Engineer: A phenylalanine on one of the target's helices sits between a methionine and an alanine in the site, with charged residues nearby. The target is a bifunctional isochorismate lyase/aryl carrier protein from Actinomycetes, possibly just one domain.

Target sequence: MSDDSTLTRDGVRAEIAELLYEDPAELTDDEDLVDFGLDSVRIMSLVERWRKRGVKITFAELAERSTLAEWWEVLEAR

Starting nanobody, numbered sequentially along the chain: QVQLQESGGGLVQAGGSLRLSCAASGSISSIGVRGWYRQAPGKQREFVAISFLGEKVYAGSVKGRFTISRDNAKNTVYLQMNSLEPEDTAVYYCNVESGSAEYWGQGTQVTVSA

Modelled complex:
Amino acid sequence: MSDDSTLTRDGVRAEIAELLYEDPAELTDDEDLVDFGLDSVRIMSLVERWRKRGVKITFAELAERSTLAEWWEVLEAR
Amino acid sequence: QVQLQESGGGLVQAGGSLRLSCAASGSISSIGVRGWYRQAPGKQREFVAISFLGEKVYAGSVKGRFTISRDNAKNTVYLQMNSLEPEDTAVYYCNVESGSAEYWGQGTQVTVSA
Repeated sequence: MSDDSTLTRDGVRAEIAELLYEDPAELTDDEDLVDFGLDSVRIMSLVERWRKRGVKITFAELAERSTLAEWWEVLEAR
Repeated sequence: QVQLQESGGGLVQAGGSLRLSCAASGSISSIGVRGWYRQAPGKQREFVAISFLGEKVYAGSVKGRFTISRDNAKNTVYLQMNSLEPEDTAVYYCNVESGSAEYWGQGTQVTVSA
């Protein structure tokens, strides 16, 4: 297990906010990510980035979920 | 169990076109994610295209030149590759995602000569 591949909830929040040019403090755990500006292109970018770091996650798992809290549920189990 | 088989690869001159096919066998949801990835010698596998719920997402390097499509009745996904460049030379892999399950084909070689 490599610490370089480990995600945290706050880390995921920061990466999403960065892609959207938003302040991480503006992205709450229960905010609808599509309403916040996230789209399929950016979701796939995150999937690619995290897979290259060794995270076992699929586009479908993230795209089927609407909030950071829901994303974290699947990401932390990995 | 799902088995994926790519076909349609081959040798083509720069500027040419190829159409890749990926036939799925076994039980898969018609709603799942279909994708194409590629790996050039000595490089990491990279994303090319996905199709999900009527949306299509492409890597920047292929946008405008490649088109993903699917035929759910034939349980087949396609990649139409136009305006091919030598840099597109790679083994192309079909991918299917259904929830947390992920399936990969064996790959088909595409070689684009200058």

Analyst: All structures and binding outcomes here are computed, not measured. That phenylalanine is the target's Phe59, and the binder meets it with Val33, Ile50, Phe52 and Glu97. The binder's Phe47 lies against the target's Met44, while its Glu97 and Glu102 pair with the target's Arg51.

Engineer: Every swap is in the binder, judged against the baseline, our best design so far. Do alanine in place of Val33 and lysine in place of Leu53 compromise binding?

Analyst: No, they bring a large predicted improvement and become the baseline. Val33 packs against the target's Phe59 and Ala60, whereas alanine only grazes Ala60, which the binder's Phe52 now reaches. Lys53 brushes the target's Glu64, where leucine has no steady partner. Extra room or favorable charge could explain the gain.

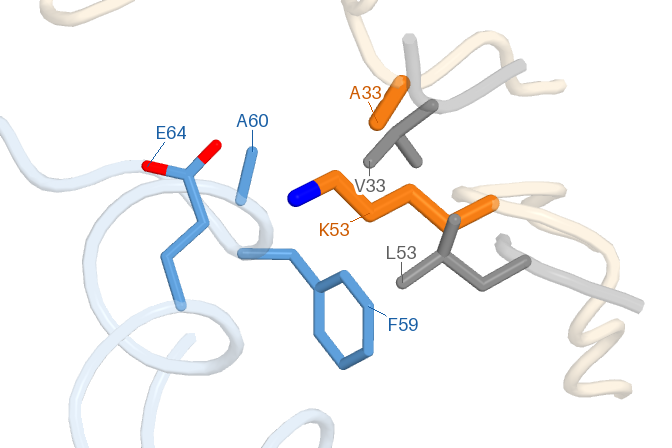
Alanine in place of Val33 and lysine in place of Leu53 near the target's Phe59, Ala60 and Glu64, with old side chains gray, new ones orange and target residues blue. Here and below, any dashes link polar atoms that lie close in one sampled model; a bond that most other predictions lack is treated as absent in the text.

Engineer: Does it bind better with tyrosine in place of Gly99 and histidine in place of Ser100?

Analyst: No, the prediction is far worse. The original CDR3 residues skim the target's Thr58 and Glu61. With two rings there, possibly too bulky, the model cannot place the binder reliably.

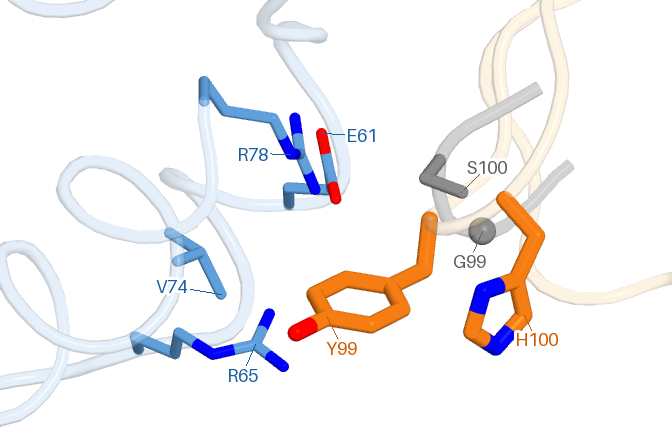
Tyrosine in place of Gly99 and histidine in place of Ser100, overlaid on the earlier pose near the target's Glu61 and Arg78.

Engineer: Could isoleucine in place of Glu55 and glutamine in place of Glu102 cost some grip?

Analyst: No, the predicted grip tightens, and both carry forward. Position 55 trades a hydrogen bond to the target's Ser40 for nonpolar packing on Phe59, which the binder's Val57 also reaches now. Gln102 holds the target's Arg51 by a hydrogen bond instead of a salt bridge. Covering the Phe59 ring plausibly helps, though neither swap is isolated.

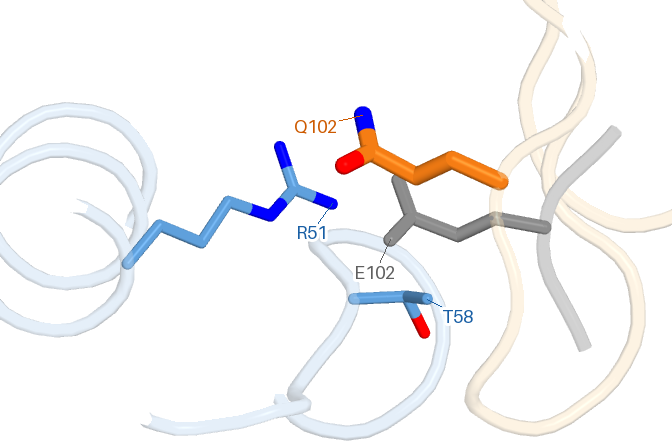
Glutamine in place of Glu102, beside the target's Arg51 and Thr58.

Engineer: Do tyrosine in place of Phe52 and isoleucine in place of Val57 compromise binding?

Analyst: Yes, severely, by prediction. Both keep their packing partners, and tyrosine adds a hydrogen bond to the target's Glu64. The binder's Gln102 shifts from the target's Arg51 toward Thr58, but the contacts hardly explain so large a drop.

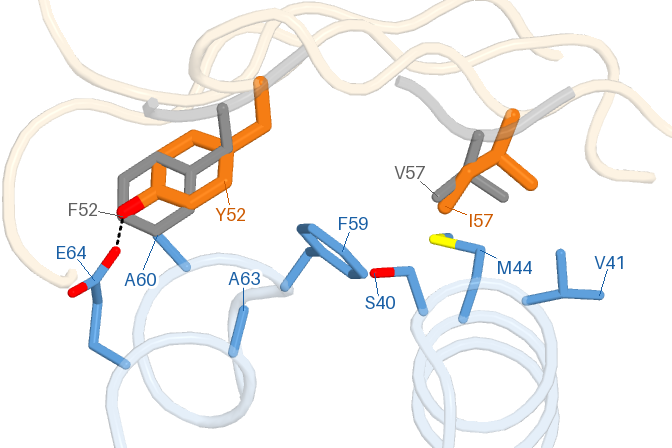
Tyrosine in place of Phe52 and isoleucine in place of Val57, with the target's Val41, Met44, Phe59 and Glu64.

Engineer: Is binding better with leucine in place of Gly99 and tryptophan in place of Ser100?

Analyst: No, it is modelled as far worse. Tryptophan gains packing on the target's Lys56, but leucine loses the backbone hydrogen bond that Gly99 makes to the target's Thr58. That close approach may need glycine's small size or flexibility.

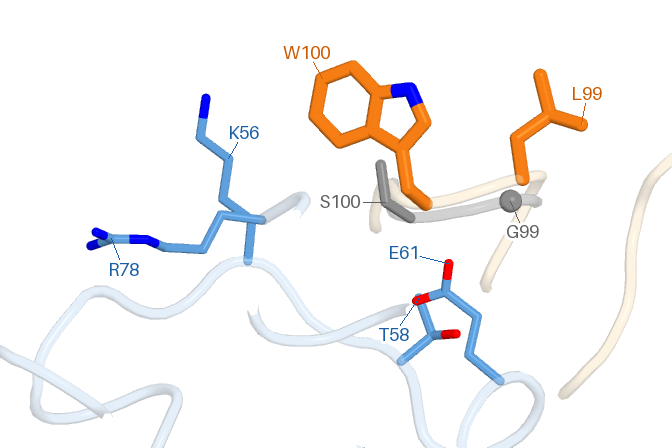
Leucine in place of Gly99 and tryptophan in place of Ser100, near the target's Lys56, Thr58 and Glu61.

Engineer: Could asparagine in place of Glu97 and arginine in place of Ser100 loosen the grip?

Analyst: Yes, the predicted grip loosens sharply, and no dependable pose emerges. Glu97 pairs with the target's Arg51 and accepts hydrogen bonds from the backbone of Phe59 and Ala60. Asparagine, shorter and neutral, probably cannot do both jobs.

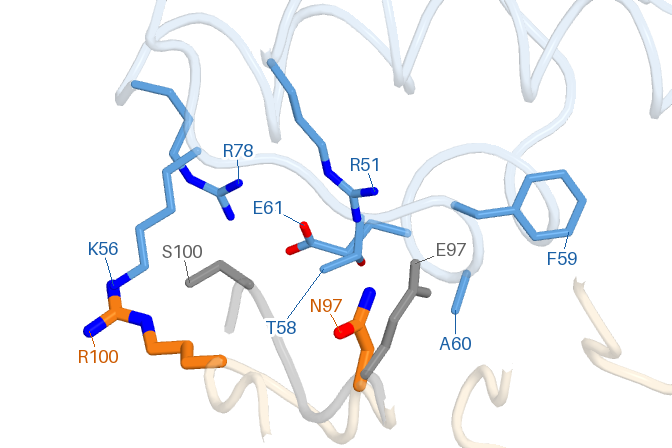
Asparagine in place of Glu97 and arginine in place of Ser100, overlaid on the earlier pose near the target's Arg51, Lys56 and Phe59.

Engineer: Do methionine in place of Glu97 and lysine in place of Ser100 compromise binding?

Analyst: Yes, the predicted loss is large, and placement is again uncertain. Methionine has the reach but no carboxylate for those polar bonds. Lysine may also be unwelcome beside the target's positive Lys56 and Arg78.

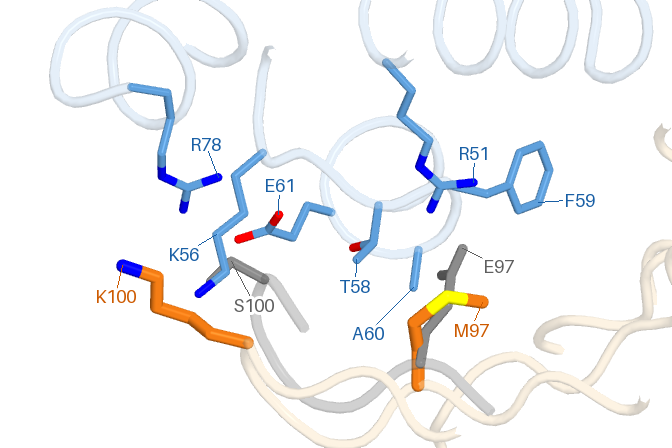
Methionine in place of Glu97 and lysine in place of Ser100, overlaid on the earlier pose near the target's Arg51, Lys56 and Arg78.

Engineer: Does it bind better with leucine in place of Phe52 and proline in place of Ser100?

Analyst: No, the prediction is about the same, so the baseline stays. Leucine keeps the target's Phe59 and Ala60 but gives up Ala63 and Glu64. Proline rests against the target's Glu61 and Arg78, which serine only skims. The effects may be small or may cancel.

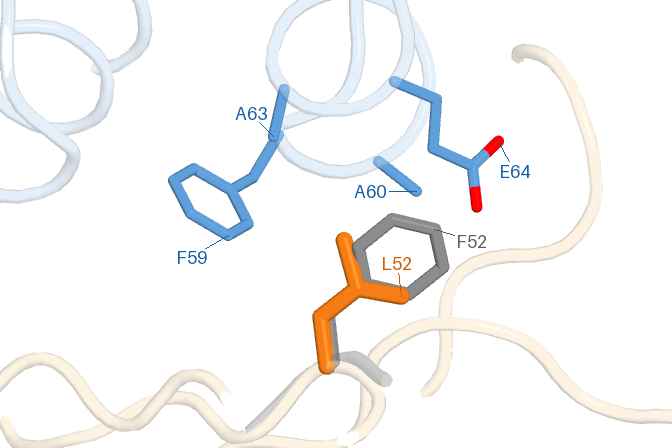
Leucine in place of Phe52, with the target's Phe59, Ala60, Ala63 and Glu64.

Engineer: Could arginine in place of Gly99 and histidine in place of Ala101 cost some grip?

Analyst: Yes, a great deal in the model. The backbone bond from position 99 to the target's Thr58 disappears again, and neither larger side chain finds a firm contact in return.

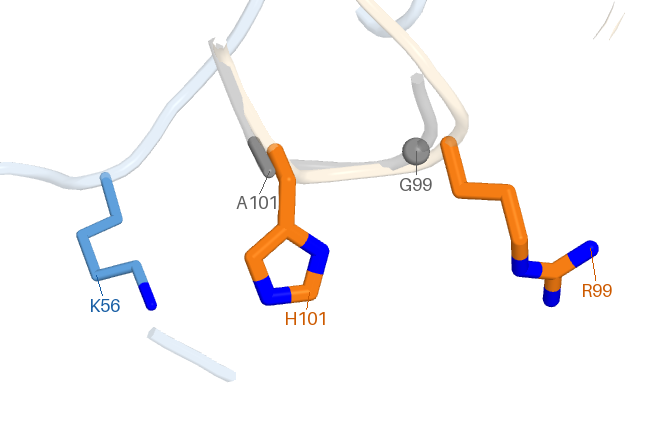
Arginine in place of Gly99 and histidine in place of Ala101, near the target's Lys56.

Engineer: Do isoleucine in place of Phe52, tryptophan in place of Glu97 and glutamate in place of Gln102 compromise binding?

Analyst: Yes, predicted binding falls steeply, with no trustworthy pose. Tryptophan cannot reproduce Glu97's polar network, and restoring a charge near the target's Arg51 does not rescue the design. The three swaps' shares are unknown.

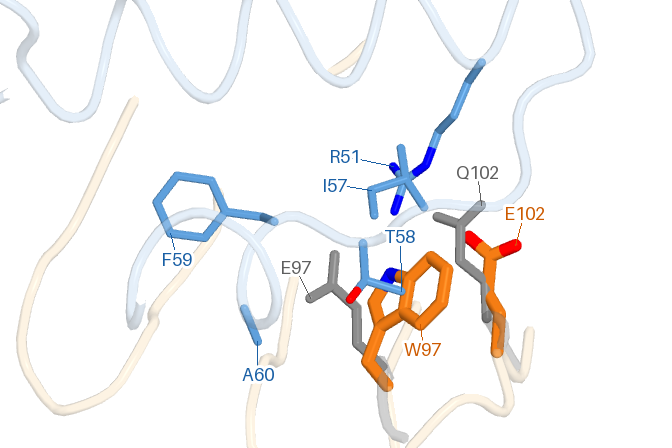
Tryptophan in place of Glu97 and glutamate in place of Gln102, overlaid on the earlier pose near the target's Arg51, Phe59 and Ala60.

Engineer: Is binding better with asparagine in place of Ile50 and lysine in place of Ser100?

Analyst: No, the computed result is far worse, and the binder docks differently. Ile50 bridges the target's nonpolar Met44 and Phe59, a patch that probably suits an amide poorly. Asparagine instead bonds to the target's Ser40, and lysine has no lasting contact.

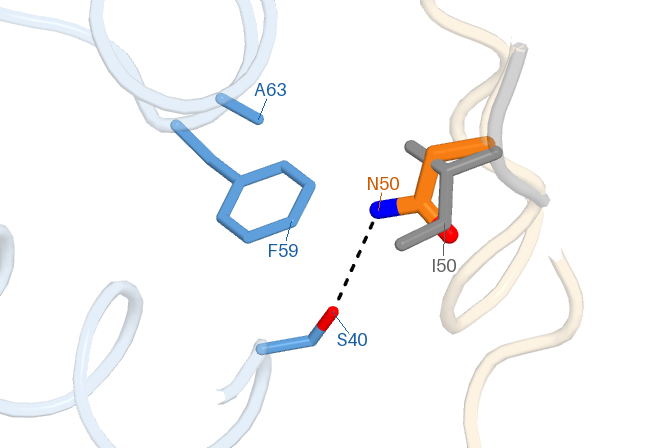
Asparagine in place of Ile50, with the old binder overlaid on the new pose near the target's Ser40, Phe59 and Ala63.

Engineer: Could arginine in place of Ile55, alanine in place of Ser100 and glycine in place of Ala101 loosen the grip?

Analyst: Yes, it is predicted to loosen. Arginine still lies on the target's Phe59 and adds hydrogen bonds to Ser40 and the Ala63 backbone, while the binder's Ala100 meets the target's Lys56. These added contacts leave the loss unexplained, though burying a charge or making the loop floppier could be costly.

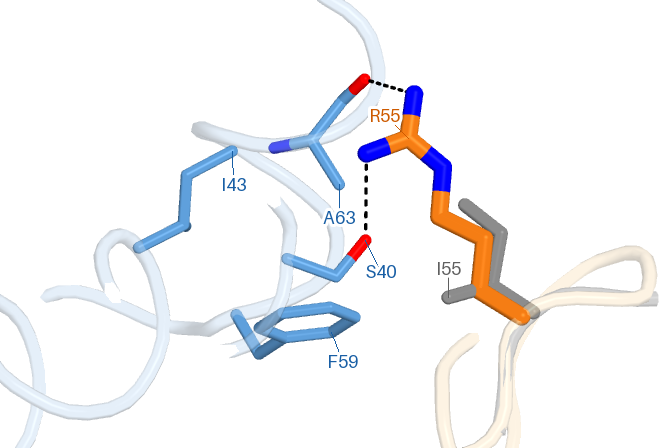
Arginine in place of Ile55, with the target's Ser40, Phe59 and Ala63.

Engineer: Do valine in place of Ile55 and asparagine in place of Gln102 compromise binding?

Analyst: Yes, heavily, according to the prediction. Each is one carbon shorter. Asparagine still bonds to the target's Arg51 but no longer packs against it. The binder's positions 55 and 57 both lose the target's Phe59, and Gly99 loses its backbone bond. Reach seems to matter.

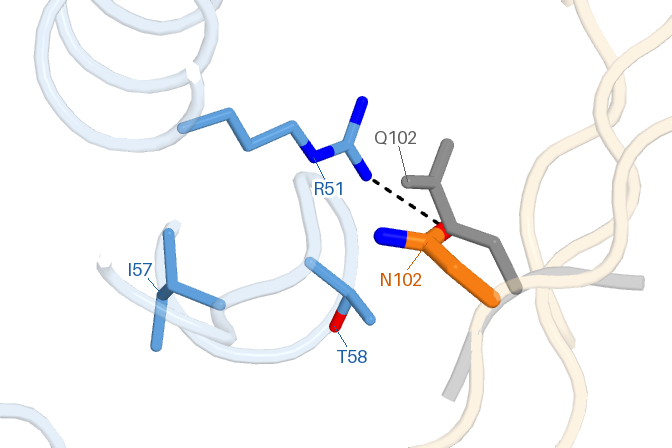
Asparagine in place of Gln102, near the target's Arg51 and Thr58.

Engineer: Does it bind better with methionine in place of Arg34, proline in place of Ser100 and aspartate in place of Ala101?

Analyst: Yes, predicted binding improves, and all three join the baseline. Aspartate forms a salt bridge with the target's Lys56, which alanine only grazes. That is the likeliest reason, although proline may stiffen the loop while touching the target lightly. Position 34 has no steady contact either way.

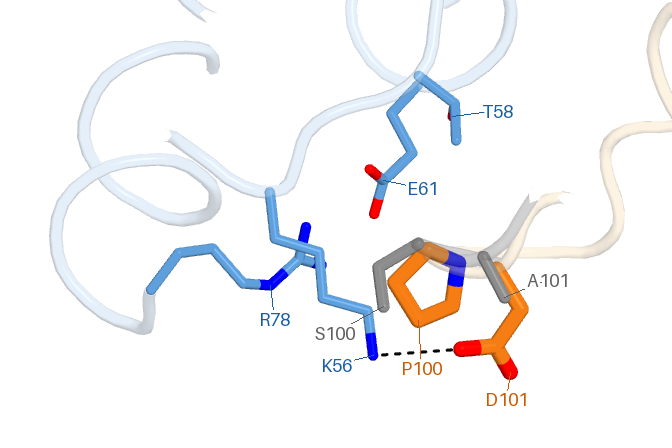
Proline in place of Ser100 and aspartate in place of Ala101, near the target's Lys56, Glu61 and Arg78.

Engineer: Could valine in place of Ile28 and tyrosine in place of Phe52 cost some grip?

Analyst: No, the modelled grip stays about level, and the baseline stands. Position 28 makes no steady contact. Tyrosine keeps its packing, and both it and the binder's Lys53 engage the target's Glu64, without net benefit. This hints that isoleucine at binder position 57 is the trouble in the earlier Tyr52 design, though the baselines differ.

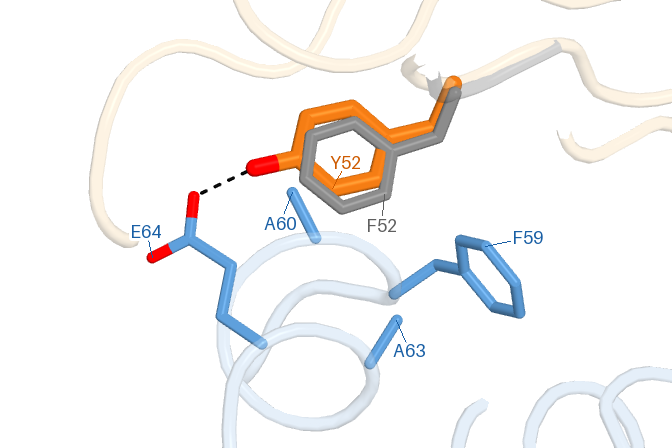
Tyrosine in place of Phe52, with the target's Phe59, Ala60, Ala63 and Glu64.

Engineer: Do tyrosine in place of Gly99 and histidine in place of Asp101 compromise binding?

Analyst: Yes, the prediction is far worse, with no reliable docking. The swaps remove both the glycine that bonds to the target's Thr58 and the charge that pairs with Lys56.

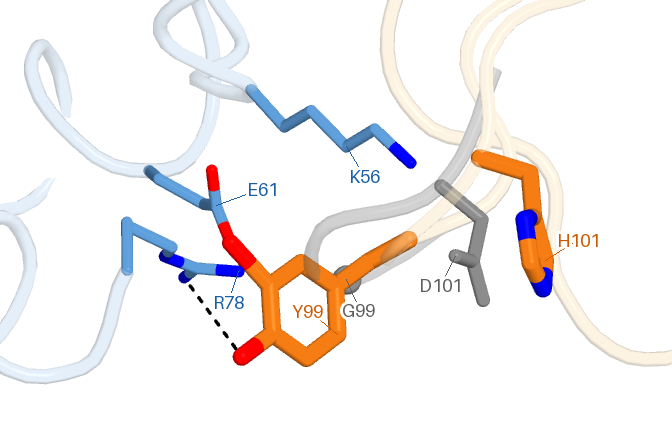
Tyrosine in place of Gly99 and histidine in place of Asp101, near the target's Lys56, Glu61 and Arg78.

Engineer: Is binding better with arginine in place of Ala33, alanine in place of Ile55 and serine in place of Asp101?

Analyst: No, it is computed to be far worse, and the pose is uncertain. Arginine may crowd the target's Ala60, alanine is probably too short for Phe59, and serine cannot form the Lys56 salt bridge.

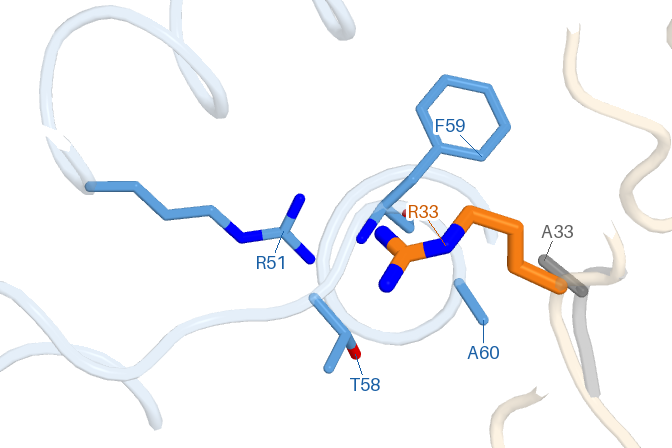
Arginine in place of Ala33, overlaid on the earlier pose near the target's Arg51, Phe59 and Ala60.

Engineer: Which design is best overall?

Analyst: The one carrying Ala33, Met34, Lys53, Ile55, Pro100, Asp101 and Gln102. Its predicted binding is far better than the start's, with moderate confidence in the interface.

Final sequence: QVQLQESGGGLVQAGGSLRLSCAASGSISSIGAMGWYRQAPGKQREFVAISFKGIKVYAGSVKGRFTISRDNAKNTVYLQMNSLEPEDTAVYYCNVESGPDQYWGQGTQVTVSA

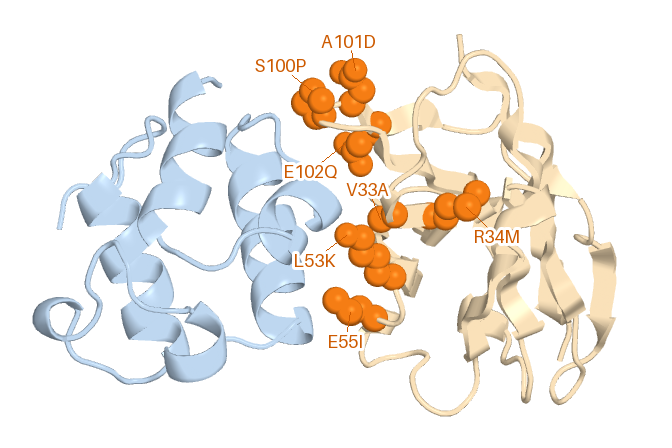
The final complex, with the target pale blue, the binder pale orange and side chains that differ from the start as orange spheres.

Engineer: What does this target want from a binder?

Analyst: The predictions favor nonpolar cover over its Met44 and Phe59, supplied by the binder's Phe47, Ile50, Phe52, Ile55 and Val57, with a small residue at 33. Position 52 appears to tolerate leucine or tyrosine. Beside that patch, they favor the binder's Glu97 for the target's Arg51 and the Phe59 and Ala60 backbone, Gly99 for Thr58, and Asp101 for Lys56. The binder's Tyr37 and Gln102 also hold Arg51.

Because the swaps come in groups, single causes remain inferences. Still, the predictions argue against replacing Glu97, enlarging Gly99, making position 50 polar, shortening Ile55, or putting bulky or positive side chains at 100. Extra hydrogen bonds alone do not reliably improve the predicted fit.